Engineer: The target is bacterial ribosome-binding factor A: MSRDFSRTVRVADQIQRELALLIQNEIMDPRVGMVTLTGVEVTRDYAYAKVFYTTLGGDENIQLVEEGLKHAAGFLRSQLAGKIRLRVVPQLQFVYDESVERGMKLSRLIDEAVGKA

The starting antibody Fv, with each chain numbered sequentially, is: VH: EVQLQESGPSLVKPSQTLSLTCSVTGDSIENQALSWIRKFPGNKLEYMGYIRSNGGTYYHPSLKSRISITRDTSKNQHYLQLSSVTTEDTATYYCANAKFNYWGEGTLVTVSA VL: DIVLTQSPATLSVTPGDSVSLSCRASQSISIFLHWYQQKSHESPRLLIKYANTLLSGIPSRFSGSGSGTDFTLSINSVETEDFGMYFCQQTDSLPLTFGGGTKLEIK

Predicted structure:
Amino acid sequence: MSRDFSRTVRVADQIQRELALLIQNEIMDPRVGMVTLTGVEVTRDYAYAKVFYTTLGGDENIQLVEEGLKHAAGFLRSQLAGKIRLRVVPQLQFVYDESVERGMKLSRLIDEAVGKA
Amino acid sequence: EVQLQESGPSLVKPSQTLSLTCSVTGDSIENQALSWIRKFPGNKLEYMGYIRSNGGTYYHPSLKSRISITRDTSKNQHYLQLSSVTTEDTATYYCANAKFNYWGEGTLVTVSA
Amino acid sequence: DIVLTQSPATLSVTPGDSVSLSCRASQSISIFLHWYQQKSHESPRLLIKYANTLLSGIPSRFSGSGSGTDFTLSINSVETEDFGMYFCQQTDSLPLTFGGGTKLEIK
Repeated sequence: MSRDFSRTVRVADQIQRELALLIQNEIMDPRVGMVTLTGVEVTRDYAYAKVFYTTLGGDENIQLVEEGLKHAAGFLRSQLAGKIRLRVVPQLQFVYDESVERGMKLSRLIDEAVGKA
Repeated sequence: EVQLQESGPSLVKPSQTLSLTCSVTGDSIENQALSWIRKFPGNKLEYMGYIRSNGGTYYHPSLKSRISITRDTSKNQHYLQLSSVTTEDTATYYCANAKFNYWGEGTLVTVSA
Repeated sequence: DIVLTQSPATLSVTPGDSVSLSCRASQSISIFLHWYQQKSHESPRLLIKYANTLLSGIPSRFSGSGSGTDFTLSINSVETEDFGMYFCQQTDSLPLTFGGGTKLEIK
């Protein structure tokens, strides 16, 4: 887990950081302006990145945000290509985050990786 | 912290081209999308347009035939050009970031013979 | 173009009064309305985004409400530093547009 997982975690963290900056600095679409990124998971082959997010005002704004992210996805991926050092830039899949459950899962996975439960 | 500052001539003659610069300084200043906004005498605000770091632009339809927004990423500067100006273009001109939470101080441009 | 109509044009009050400023859109703009303050010789300052979300550092006496076409900025117990111009802005549709402003002045 920590061996191969360590690299994918580092790439995922970089993607999250760069996407957050792009959303803050480059995106004028107000629907995307409601987004907070909460995590990124990258597939082993780096073909896809699941980008987890929450919305201002919670789940009542999910549809607006999904439409905005769909319109922005190509631009975000294109700009990301210039920021990360991968042969193939992952395709972005945006997934609404049910924050408490996801946070607990990640914390549990980290504890298991360190060898304690 | 991002800081924005407009600069350029304060007086322009009718029919000439108004040219302004927005200089961007501070942390995370690279690849900023910026908007231009102007405030007319009488406190009327008009959104003029924007440019993304990749060069993509949007212009207000009423200005589209006269406006050009460009950038020089190596200097962290953005430029506004407005051609064929009239006295109705007299205004304070602002630049602002994508989220409108940082604005320049503004620069008054008077169009007068 | 979406027209934002602000009323009243001028509001004269004494410090300590509570006030409400109106912004009405010519068509629905959902929650994509934002409020700015601009004092003399200053740049616009974003106070509230998305109708009701207060920016960090803005005093809690400011609040926003509304959705669709009717929006309100409220100031509970106006302070002397609050006098100036207030603008609403919509970001639902291009071109982005601003309201005509409300001047908050001392009585």

Analyst: All structures and binding outcomes here are computed, not measured.

Engineer: HC Asn31 grazes target Asn25, Glu26 and Lys83, and HC Ser53 hydrogen-bonds to Glu26. Does HC Asn31Trp/Ser53Lys weaken or strengthen the association?

Analyst: It greatly weakens predicted binding, leaving no reliable pose. Two larger side chains may crowd this polar patch, though their effects can't be separated.

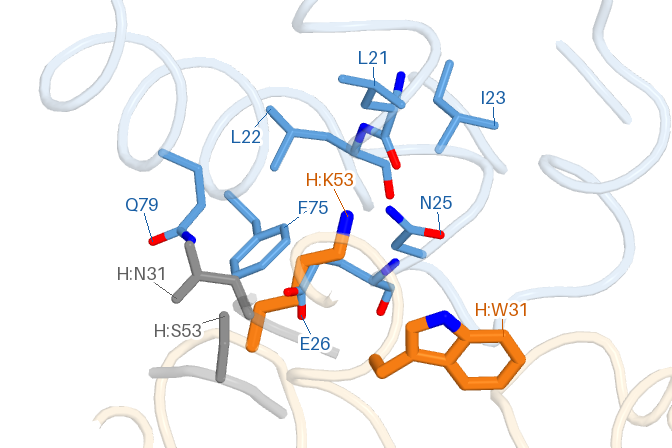
HC Asn31Trp/Ser53Lys overlaid on the parent's pose near target Asn25 and Glu26, with old side chains gray, new ones orange and the target blue. Only one of the repeated predictions is pictured each time, with dashes for its possible hydrogen bonds; the description keeps to bonds found in a majority of the models.

Engineer: HC Lys99, in CDR-H3, hydrogen-bonds to target Ile23's backbone and rests against Gln24. LC Ser30 brushes target Leu64. Is binding lost with HC Lys99Arg/LC Ser30Arg?

Analyst: No, predicted binding improves, and this becomes the parent. HC Arg99 bonds to the backbones of both target Ile23 and Ile27, while LC Arg30 still only brushes Leu64. Arginine's branched tip may bridge carbonyls better, but neither substitution is tested alone.

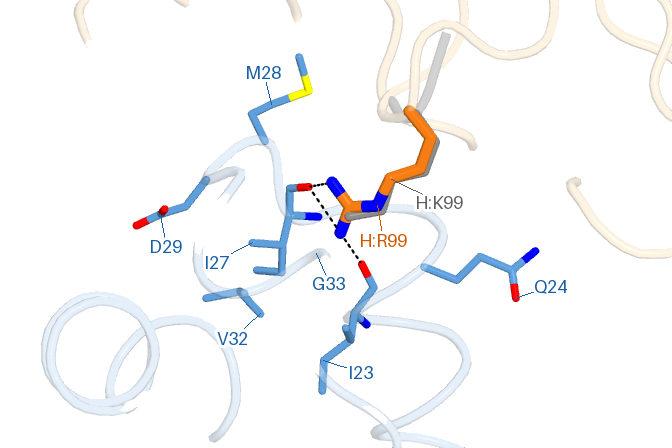
HC Lys99Arg beside target Ile23, Gln24 and Ile27.

Engineer: How does HC Arg99Gly, at the residue making those two bonds, alter recognition?

Analyst: Predicted recognition worsens sharply, with no dependable pose. Glycine has no side chain to donate hydrogen bonds, so an anchor is probably gone.

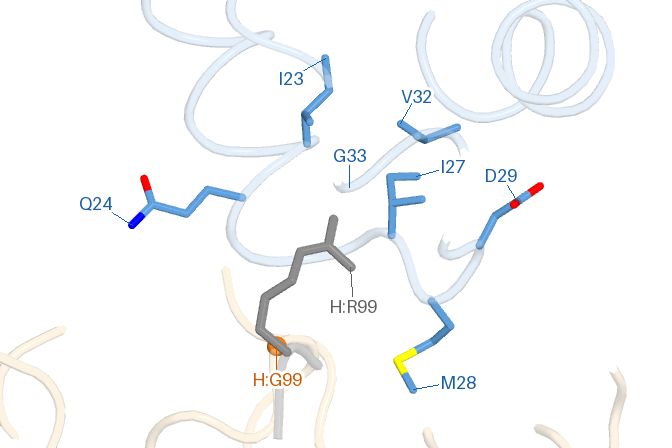
HC Arg99Gly beside target Ile23 and Ile27.

Engineer: HC Gln32 lies against target Asn25, and LC Phe32 covers target Pro30, Arg31 and Met34. Does HC Gln32Leu/LC Phe32Val bind less well than the parent?

Analyst: Yes, far less well in the prediction, and its placement is uncertain. Valine may be too small to replace the ring, or leucine may suit the polar neighbour poorly.

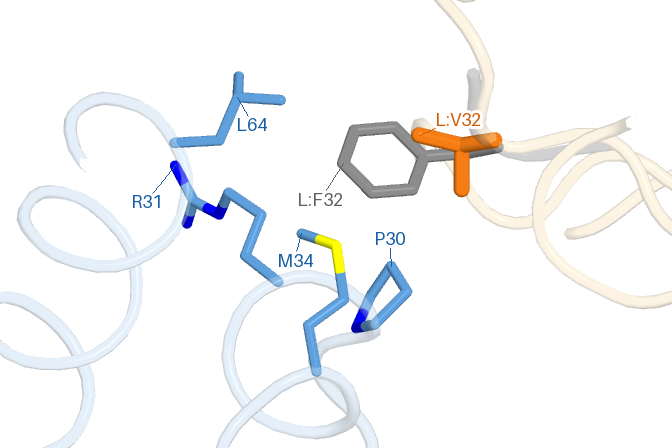
LC Phe32Val overlaid on the parent's pose near target Pro30, Arg31 and Met34.

Engineer: LC Thr91, in CDR-L3, touches target Pro30. Would LC Thr91Leu count as affinity-maturing?

Analyst: Yes, predicted affinity rises, and the substitution is kept. Leucine holds that contact, and LC Phe32 now also reaches target Leu64. A larger nonpolar side chain plausibly fits proline's ring better.

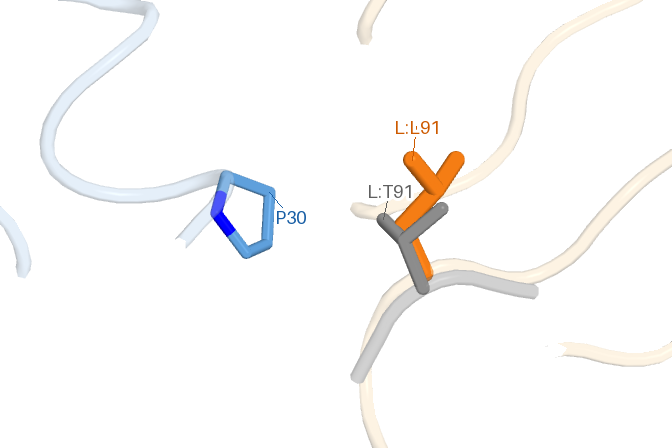
LC Thr91Leu beside target Pro30.

Engineer: HC Tyr50, in CDR-H2, sits against target Met28. Does HC Tyr50Lys weaken or strengthen the association?

Analyst: It weakens it severely in the model, which finds no convincing pose. Methionine likely prefers an aromatic face to a flexible, charged neighbour.

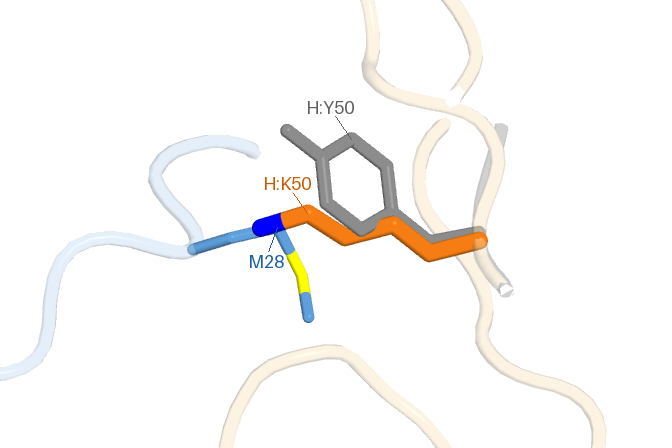
HC Tyr50Lys overlaid on the parent's pose near target Met28.

Engineer: HC Ala33, in CDR-H1, shares a backbone-to-backbone hydrogen bond with target Asn25 and touches Glu26. Is binding lost with HC Ala33Leu?

Analyst: Yes, predicted binding declines steeply, without a settled pose. Where backbones approach this closely, there is probably little room beyond a methyl group.

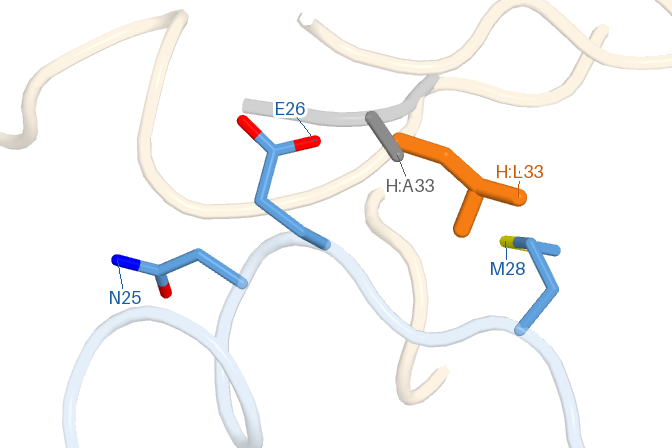
HC Ala33Leu overlaid on the parent's pose near target Asn25, Glu26 and Met28.

Engineer: In this parent, HC Arg99 bonds to target Ile27's backbone, and LC Ile31 contacts target Met34. How does HC Arg99Gln/LC Ile31Leu alter recognition?

Analyst: Modelled recognition is much worse, and no pose is trustworthy. Given the glycine result, I suspect the shorter, uncharged glutamine, although this pair doesn't isolate it.

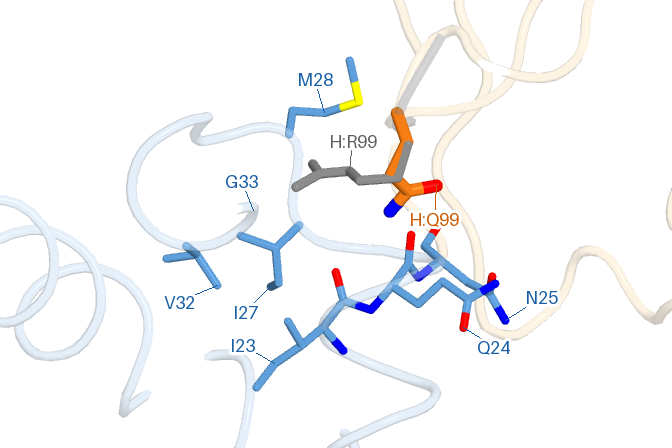
HC Arg99Gln overlaid on the parent's pose near target Ile23 and Ile27.

Engineer: LC Arg30 now leans on target Leu64, and HC Arg99 has its Ile27 bond. Does HC Arg99Gly/LC Arg30Glu bind less well than the parent?

Analyst: Yes, it is predicted to bind far less well, with no clear pose. The glycine was already damaging alone, so we learn little about the charge reversal.

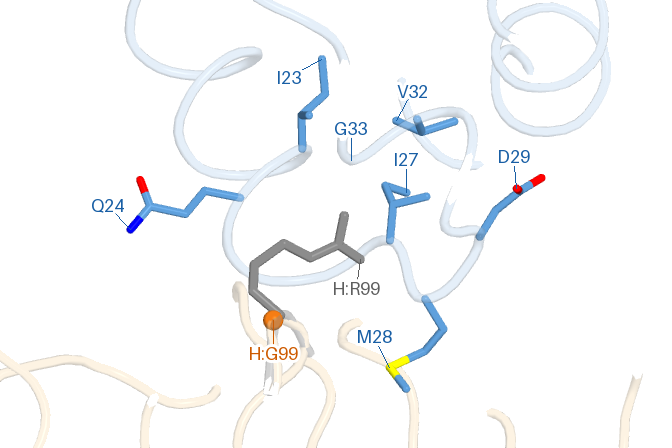
HC Arg99Gly overlaid on the parent's pose near target Ile23 and Ile27.

Engineer: LC Phe32, in CDR-L1, spans target Pro30, Arg31, Met34 and Leu64. Would LC Phe32Asp be affinity-maturing?

Analyst: No, it badly erodes predicted affinity and leaves the pose unresolved. Despite the target's Arg31, this patch is mostly nonpolar and seems to need broad coverage more than a complementary charge.

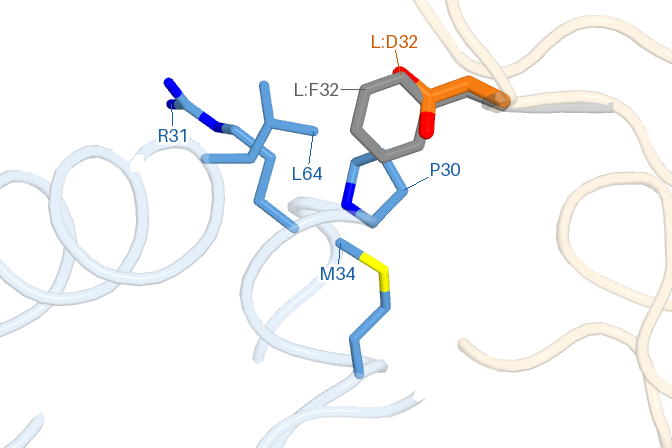
LC Phe32Asp overlaid on the parent's pose near target Pro30, Arg31, Met34 and Leu64.

Engineer: LC Leu91 meets target Pro30, while HC Arg99 holds target Ile27's backbone. Does HC Arg99Gln/LC Leu91Ile weaken or strengthen the association?

Analyst: The computed association is far weaker, with no credible pose. Both variants carrying this glutamine fare poorly, which casts suspicion on it without clearing the isoleucine.

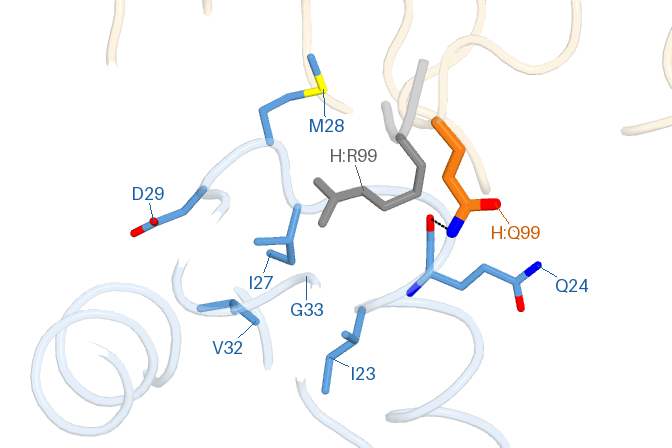
HC Arg99Gln beside target Ile23 and Ile27.

Engineer: LC Tyr50, in CDR-L2, hydrogen-bonds to target Pro30's backbone and contacts Pro30, Gly33, Met34 and Leu56. LC Phe32 covers the adjoining patch. Is binding lost with LC Phe32Ile/Tyr50Phe?

Analyst: Yes, predicted binding drops heavily. LC Phe50 keeps the packing but lacks the hydroxyl for the bond, and LC Ile32 reaches only target Pro30. HC Gln32 also loses a hydrogen bond to target Asn25. Either substitution could be responsible.

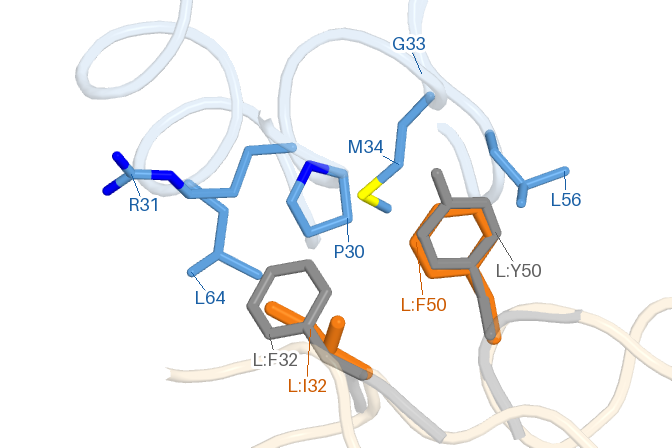
LC Phe32Ile/Tyr50Phe near target Pro30, Arg31, Met34 and Leu56.

Engineer: HC Asn54 rests on target Phe75, and LC Ile31 on target Met34. How does HC Asn54Asp/LC Ile31Leu alter recognition?

Analyst: Predicted recognition improves, making this the parent. HC Asp54 stays on Phe75, while LC Leu31 only skims target Met34, Asn61 and Leu64. These contacts don't explain the gain. Still, the leucine is tolerated here, which further implicates its earlier partner, HC Arg99Gln.

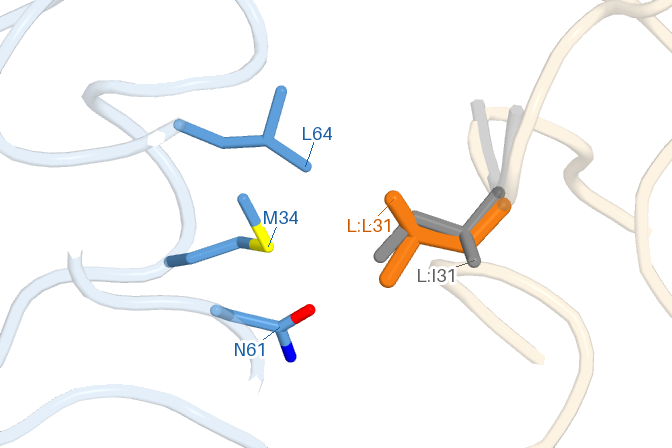
LC Ile31Leu near target Met34, Asn61 and Leu64.

Engineer: HC Arg52 also lies against target Phe75. Does HC Arg52Leu bind less well than the parent?

Analyst: No, it is predicted to bind better and is carried forward. Leucine only lightly touches target Glu26, Met28 and Phe75. HC Asn31 gains a hydrogen bond to target Lys83 and HC Ala98 meets target Asn25, while HC Gln32 loses its bond to Asn25. Removing a long, charged side chain may let neighbouring loops settle.

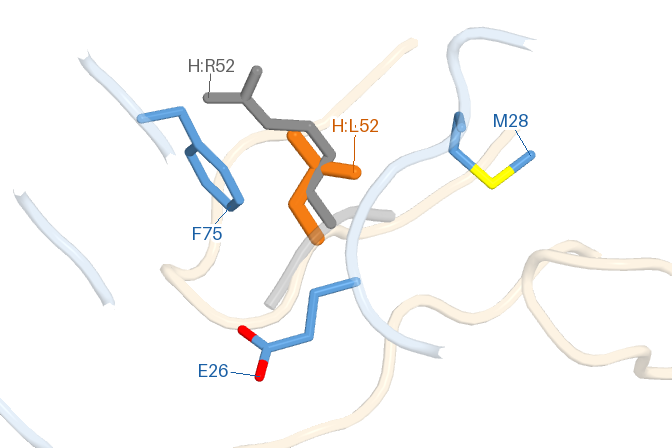
HC Arg52Leu near target Glu26, Met28 and Phe75.

Engineer: HC Ala33 keeps its backbone bond to target Asn25 and touches Glu26 and Met28. HC Asp54 contacts target Phe75. Would HC Ala33Gln/Asp54Phe be affinity-maturing?

Analyst: No, predicted affinity falls a long way, and the pose is in doubt. Glutamine, like leucine, may overfill alanine's space, though the phenylalanine could contribute.

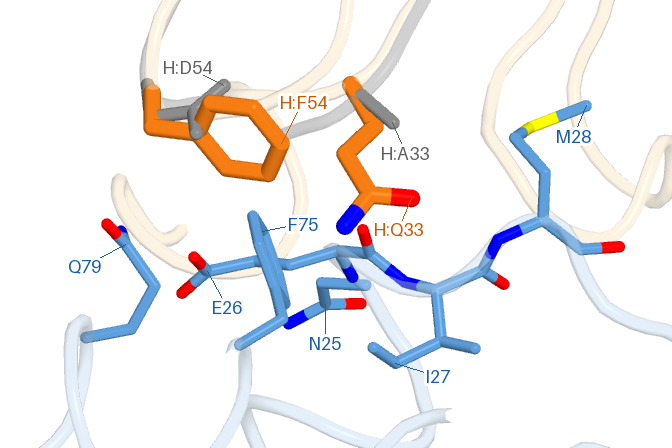
HC Ala33Gln/Asp54Phe overlaid on the parent's pose near target Asn25, Glu26, Met28 and Phe75.

Engineer: Which design comes out best?

Analyst: The one carrying HC Arg52Leu/Asn54Asp/Lys99Arg and LC Ser30Arg/Ile31Leu/Thr91Leu. It is predicted to bind far better than the start, with a confidently modelled interface: VH: EVQLQESGPSLVKPSQTLSLTCSVTGDSIENQALSWIRKFPGNKLEYMGYILSDGGTYYHPSLKSRISITRDTSKNQHYLQLSSVTTEDTATYYCANARFNYWGEGTLVTVSA VL: DIVLTQSPATLSVTPGDSVSLSCRASQSIRLFLHWYQQKSHESPRLLIKYANTLLSGIPSRFSGSGSGTDFTLSINSVETEDFGMYFCQQLDSLPLTFGGGTKLEIK

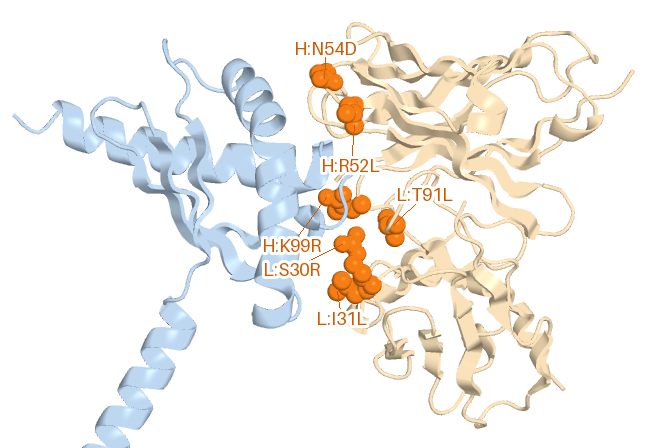
The final complex, with the target pale blue, the binder pale orange and side chains that differ from the start as orange spheres.

Engineer: What does this target want from a binder?

Analyst: The predictions favor gripping its helix and loop from Ile23 to Met34. On the HC, they favor a long, positive hydrogen-bond donor at 99 for the target backbone, small Ala33 beside target Asn25, and aromatic Tyr50 against target Met28. Leucine beats arginine at HC 52, and HC Ser53 supplies hydrogen bonds to target Glu26 and Gln79.

On the LC, they favor surrounding target Pro30 with Phe32, Leu91 and Tyr50, whose hydroxyl bonds to the backbone. They disfavor bulk at HC 33, shorter neutral residues at HC 99, lysine at HC 50, and smaller or charged replacements for LC Phe32. Positions changed only in pairs remain less certain.